The target is a gamma-glutamylcyclotransferase AIG2-like domain-containing protein from Methanolobus, possibly just one domain of it. Its site is built mostly from loops, with some helix alongside.

Target sequence: MNIFVYGTLKKGDPNHALLDSSRFLCTTQTTESYVMLDFGAFPGVLKPEDISQMPVSPIKGEIYEISEQKLEELDLYEGDWYFRESVMLENGLSALMYFLKKIPPVNYKIITDGNWSGKNSGGY

Our starting minibinder, 80 residues long: GLSFPENKTRRRHRKQYRALYDAQVQEIVYLAKNGVSKEEIKRRVRATLREYIPDKRALKRIKKQLDGVVDEVVAEVENQ

Predicted starting complex, target first:
């Protein structure tokens, strides 16, 4: 099965090692647009219907082919703040993607270009 | 199922819990400076932690840490 990652699991980002055994397929972006927030050490993406009047963009990231066992590991890594759904990507593939259920009570900046990196926090 | 140590799970959530902790410290300072009572500050912090920290061990530890922060911040504000 395929997973689309946009945050700390990306190549070159802090927790990419969780995908070391998984096959990288390509870099792409979502066909739909979402709200992307930067919490400093990690990002979150929310569906626009769950957030009123925030900027949206396609989300940039990476697709990996993963096992069912790896998916269970990623669910524990992402934790209870997130849920996953299948999304369509610009390269024609579909993949599972993690979404925030709601904005947590942490400070955040809005990312308007769909691109997060652990090297710096995006601004608004 | 998953076959990794408990310490791995705690490490994976550390960033989320640290971000929550840091935001709560900022909120505690804000509320104390605006005259909210120590007891009310603790009540609000504990409610937030229960909603966002489902792991009982992490919740107990972080709750205790932030209770101490409330005591220290309120005392500092009262001395200024």

The binder's first helix lies against target Tyr77, Phe42, Trp81 and Val106, while its second meets Trp81, Lys102, Pro104 and Pro105. All structures and effects on binding here come from computer prediction, not from laboratory experiments. Each mutant is made from the running best and compared with it.

## Mutant 1: K15A

If I introduce K15A, does predicted binding go down? No, it rises sharply, and we keep the mutation. In the first helix, Lys15 rests against target Ala41 and Phe42; alanine touches only Phe42. The gain probably comes from taking a charge away from a hydrophobic patch.

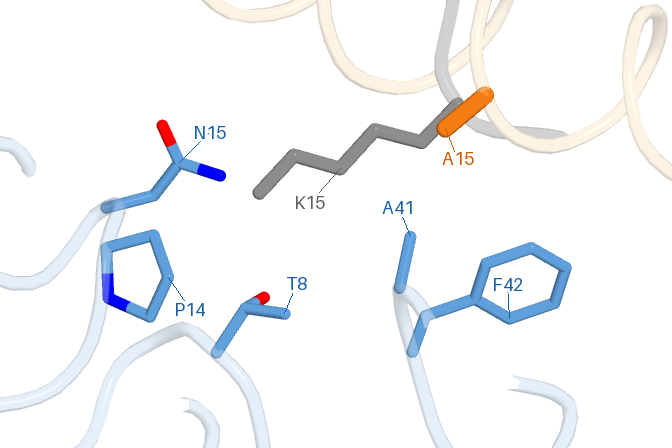
K15A, with the old side chain gray, the new one orange, and target residues including Ala41 and Phe42 blue. Each close-up shows one of several predicted models, with close polar atoms joined by dashes; a bond that most other predictions lack is treated as absent in the text.

## Mutant 2: R12Q

What's the verdict on R12Q? No real change is predicted, so the running best stands. Arg12, in the first helix, now touches target Phe42 and Tyr77, forms a salt bridge with Glu78 and hydrogen-bonds to Tyr82. Glutamine engages only Tyr77, by packing and hydrogen bonding, which may offset the losses in this design.

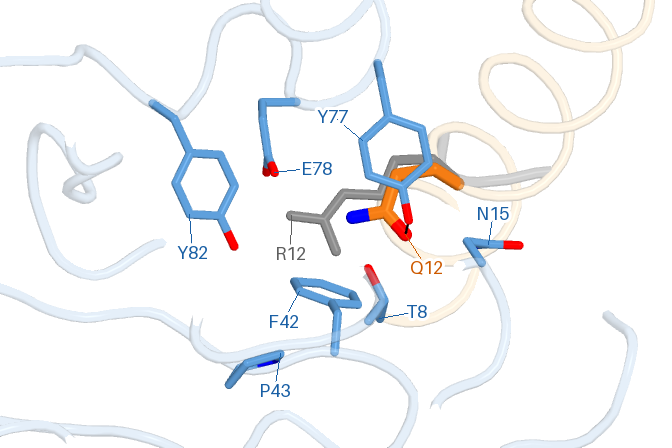
R12Q among target Phe42, Tyr77, Glu78 and Tyr82.

## Mutant 3: R14A

Does R14A strengthen or weaken the modelled complex? It strengthens it, and joins K15A in the running best. Neither side chain at this first-helix position holds a steady contact, so the effect is presumably indirect. Binder Lys8 gains a hydrogen bond to target Asn15, while binder Arg12 leaves Phe42 and Tyr82 to bond with the Tyr77 backbone and lean on Glu78.

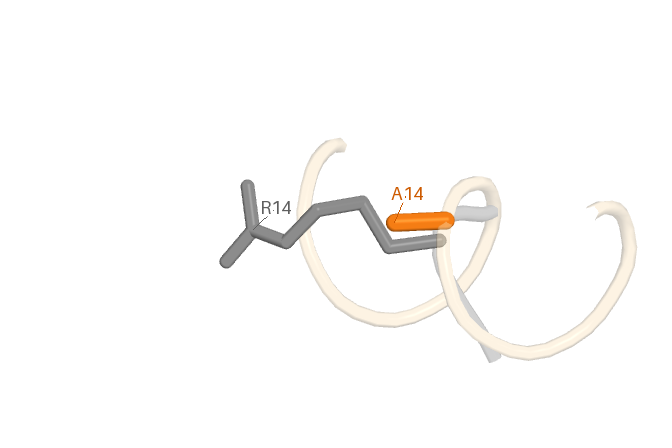
R14A, with no target residue near enough to draw.

## Mutant 4: Y52W

Can you tell me whether Y52W improves or spoils binding? It is predicted to spoil it badly. In the second helix, Tyr52 makes a backbone hydrogen bond with target Trp81 and nestles among Trp81, Lys102, Pro104 and Pro105. Tryptophan keeps all this and adds Ile103, but binder Phe4, Pro5 and Lys8 lose contacts with target Ala17, Leu18 and Asn15. Perhaps the larger ring levers the first helix away.

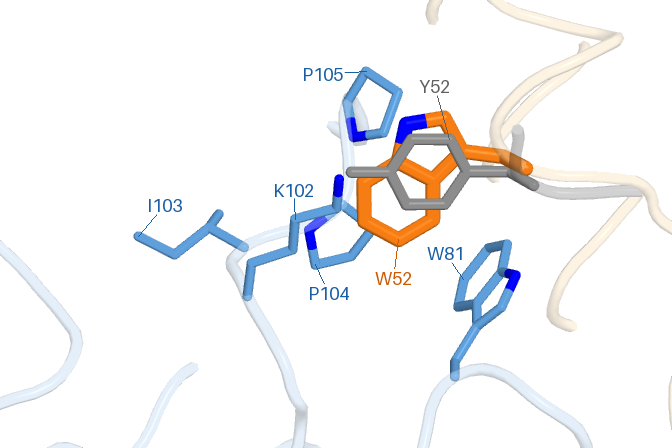
Y52W beside target Trp81 and Lys102 through Pro105.

## Mutant 5: R12Q

If I introduce R12Q with R14A now present, does predicted binding go down? Yes, it drops. Here Arg12 bonds to the backbones of target Tyr77, Glu78 and Tyr124 and pairs with Glu78's charge. The shorter, neutral glutamine again reaches only Tyr77. Arginine seems to be worth more in this arrangement than in the earlier one.

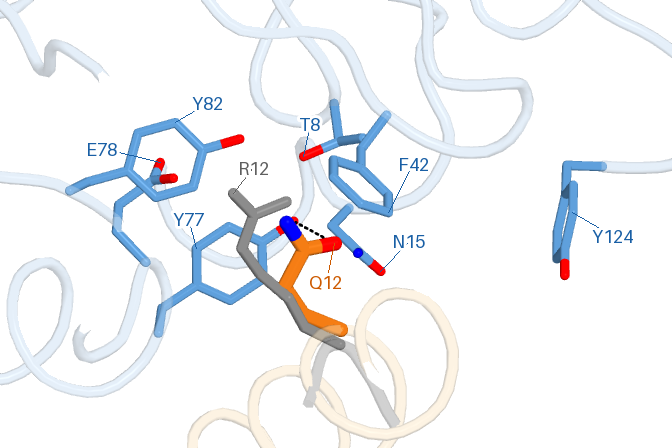
R12Q near target Tyr77, Glu78 and Tyr124.

## Mutant 6: K8L

What's the verdict on K8L? Unfavorable: weaker predicted binding. Early in the first helix, Lys8 hydrogen-bonds to target Asn15 and lies against Leu18 and Tyr77. Leucine finds no lasting contact here, and binder Phe4, Pro5 and Thr9 also lose packing, suggesting that this end of the helix loosens.

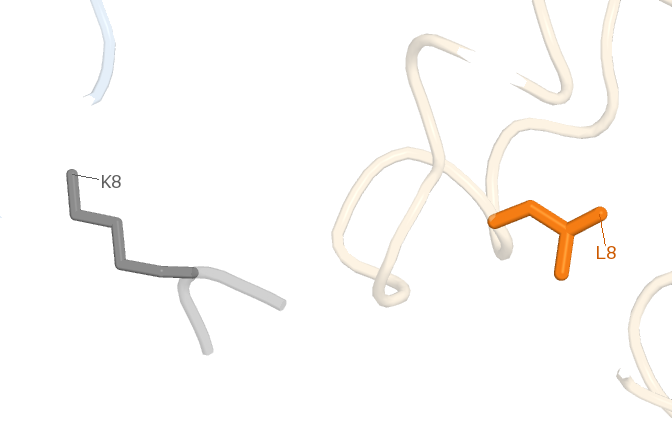
K8L, with the old binder overlaid on the new pose and no target residue close enough to show.

## Mutant 7: D55E

Does D55E strengthen or weaken the modelled complex? It weakens it. This binder loop residue keeps its charge and grows longer, without steadily touching the target in either form. Binder Pro5 loses target Leu18, and binder Arg12 loses some hold on Tyr77 and Glu78, but the contacts don't explain why.

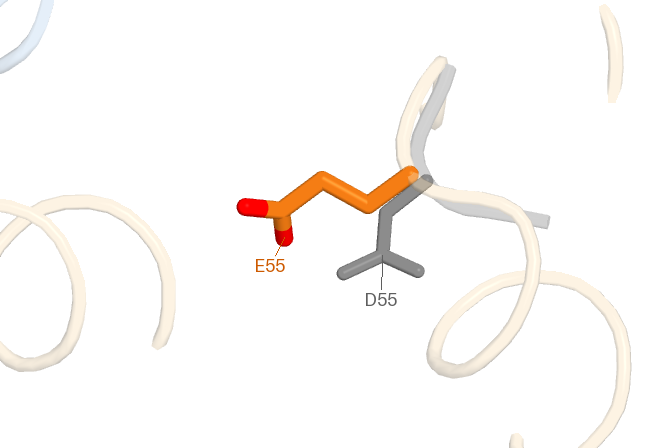
D55E, with no target residue within drawing range.

## Mutant 8: T9F/Y52W

Would you say T9F/Y52W improves or spoils binding? The prediction is that it spoils it severely. First-helix Thr9 touches target Leu76 and Tyr77; phenylalanine retains only Leu76. Trp52 again adds target Ile103, and the same first-helix contacts vanish as with Y52W alone. That mutation could account for the damage, leaving T9F's share unknown.

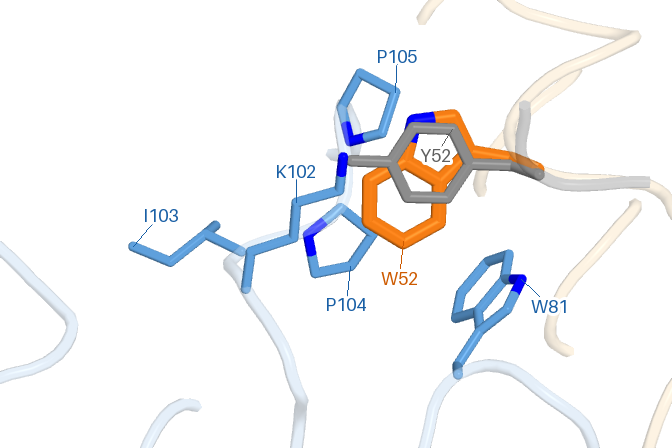
The Y52W mutation against target Trp81 and Lys102 through Pro105.

## Mutant 9: K8I

If I introduce K8I, does predicted binding go down? Yes, steeply. Isoleucine gives up lysine's contacts with target Asn15, Leu18 and Tyr77, and binder Phe4, Thr9 and Arg12 lose contacts too. Isoleucine branches next to the backbone and suits helices less well than leucine, which may explain the larger fall.

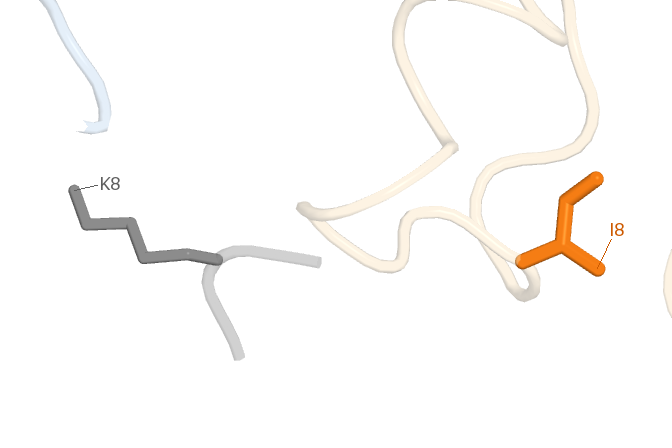
K8I, with the old binder superimposed on the new pose and no target residue near enough to draw.

## Mutant 10: T9A

What's the verdict on T9A? Indifferent: predicted binding holds, and we retain threonine. Alanine still touches target Leu76 and Tyr77, while binder Arg12 and His13 gain hydrogen bonds to Tyr82 and the Tyr77 backbone, respectively. Threonine's hydroxyl appears dispensable.

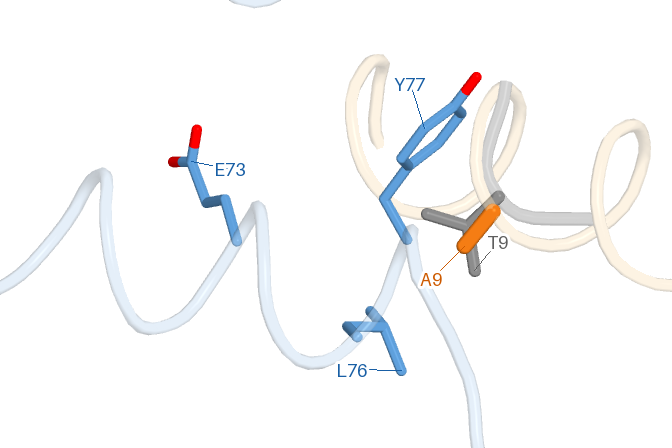
T9A facing target Glu73, Leu76 and Tyr77.

## Mutant 11: R11Y/E51W

Does R11Y/E51W strengthen or weaken the modelled complex? It weakens it greatly. First-helix Arg11 rests on target Tyr124, a contact tyrosine loses. In the second helix, Glu51's salt bridge with target Lys102 gives way to tryptophan packing. The binder shifts, shedding contacts with target Asn15, Ala17 and Leu18. Losing the charge pair may matter, but we cannot separate the mutations.

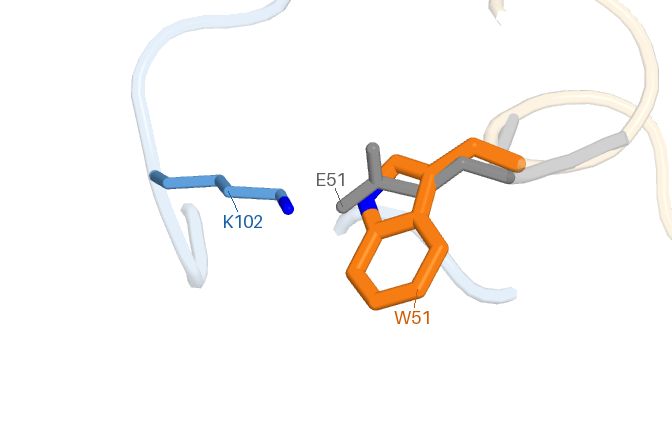
The E51W mutation beside target Lys102.

## Mutant 12: Q24Y

Can you tell me whether Q24Y improves or spoils binding? It is expected to spoil it. First-helix Gln24 only grazes target Pro105. Tyrosine settles against that proline and binder Leu20 gains Trp81, but binder Thr48 loses its own contact with Pro105. The ring may simply displace a useful neighbor.

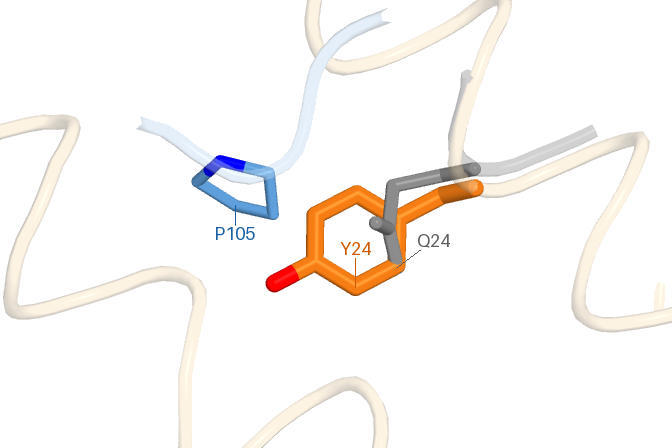
Q24Y next to target Pro105.

## Mutant 13: A15I

If I introduce A15I, does predicted binding go down? No, it holds steady, and alanine stays. Ala15 touches target Phe42 and Tyr124; isoleucine keeps Phe42, while binder Lys8 loses its packing against Asn15. Since a larger hydrophobic group is tolerated, the original lysine's problem was plausibly charge more than bulk.

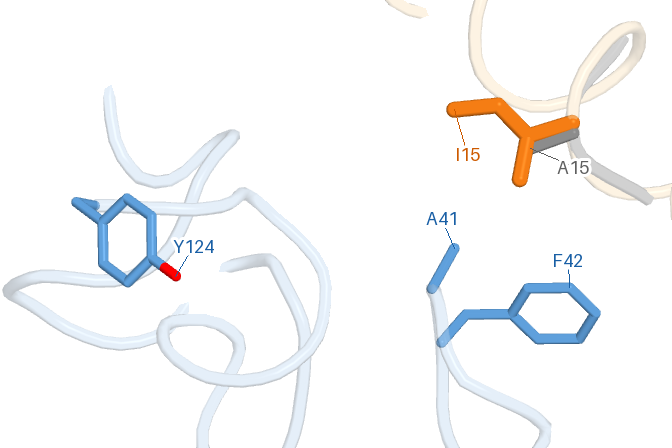
A15I among target Ala41, Phe42 and Tyr124.

## Mutant 14: F4L/K8L

What's the verdict on F4L/K8L? Favorable: stronger predicted binding, and both mutations enter the running best. Near the start of the first helix, Phe4 covers target Ala17 and Leu18, whereas Leu4 touches only Ala17. Leu8 gives up lysine's hydrogen bond but now packs against target Asn15, Ala17, Leu18 and Tyr77, and binder His13 bonds to the Tyr77 backbone.

Remember that K8L alone lowers predicted binding. The smaller residue at position 4 may let Leu8 settle onto this largely hydrophobic patch, though we never see F4L by itself.

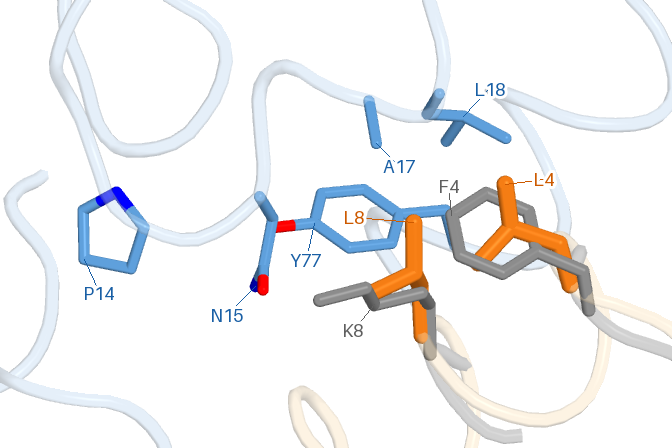
F4L/K8L with target Asn15, Ala17, Leu18 and Tyr77.

## Mutant 15: Q26T

Does Q26T strengthen or weaken the modelled complex? It does neither, so glutamine remains. First-helix Gln26 hydrogen-bonds to target Asn107, which the shorter threonine scarcely reaches. That bond apparently contributes little, perhaps because water can replace it.

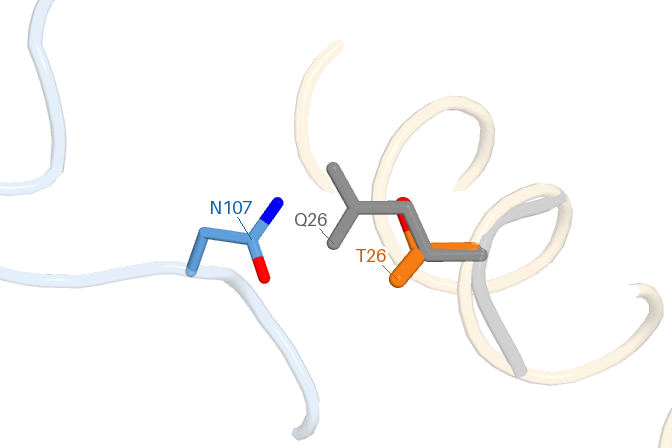
Q26T near target Asn107.

## Mutant 16: L4V/A23I

Would you say L4V/A23I improves or spoils binding? It is predicted to spoil it. Valine only brushes target Ala17, where leucine sits against it. Farther along the first helix, Ile23 extends alanine's contact with target Val106 to Pro105 and Asn107, but binder Leu20 loses Val106. Lost reach, crowding or both could be responsible.

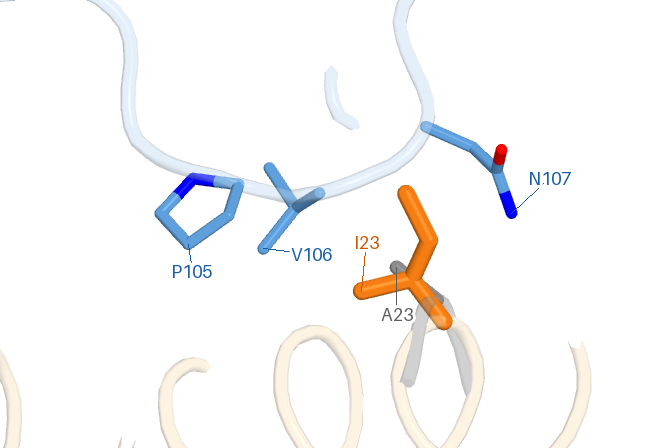
The A23I mutation against target Pro105, Val106 and Asn107.

## The design and its target

The best design overall carries F4L/K8L/R14A/K15A. It is predicted to bind far better than the start, with a confidently modelled interface.

Its sequence: GLSLPENLTRRRHAAQYRALYDAQVQEIVYLAKNGVSKEEIKRRVRATLREYIPDKRALKRIKKQLDGVVDEVVAEVENQ

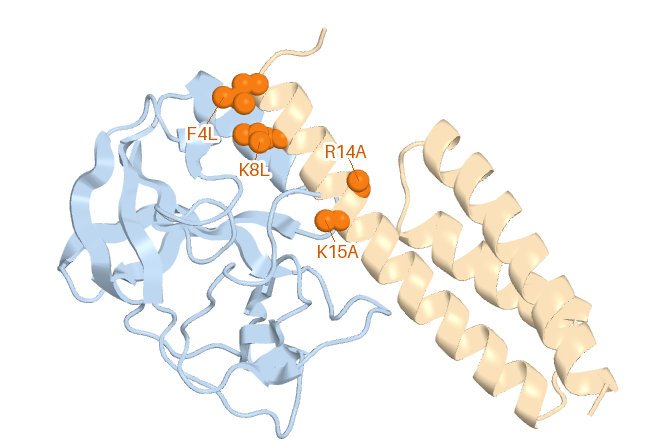
The whole final complex, with the target pale blue, the binder pale orange and the side chains changed by F4L/K8L/R14A/K15A as orange spheres.

So what does this target want? Along the binder's first helix, the predictions favor leucines together at 4 and 8 for the patch around target Ala17 and Leu18, a small residue at 9, and arginine at 12 for target Glu78 and the nearby backbone. They favor alanine over arginine at 14, and a nonpolar side chain at 15 against target Phe42. Binder Ala19, Leu20 and Ala23 cover target Val106, though none is varied alone, and position 26 accepts glutamine or threonine. In the second helix, they favor Tyr52 between target Trp81 and the prolines, with Glu51 retained opposite Lys102.

The predictions discourage lysine at 15, tryptophan at 52, tyrosine at 24, glutamate at 55, leucine or isoleucine at 8 while Phe4 remains, and the pairs R11Y/E51W and L4V/A23I. Above all, they warn against extra bulk that wins a local contact while costing others elsewhere.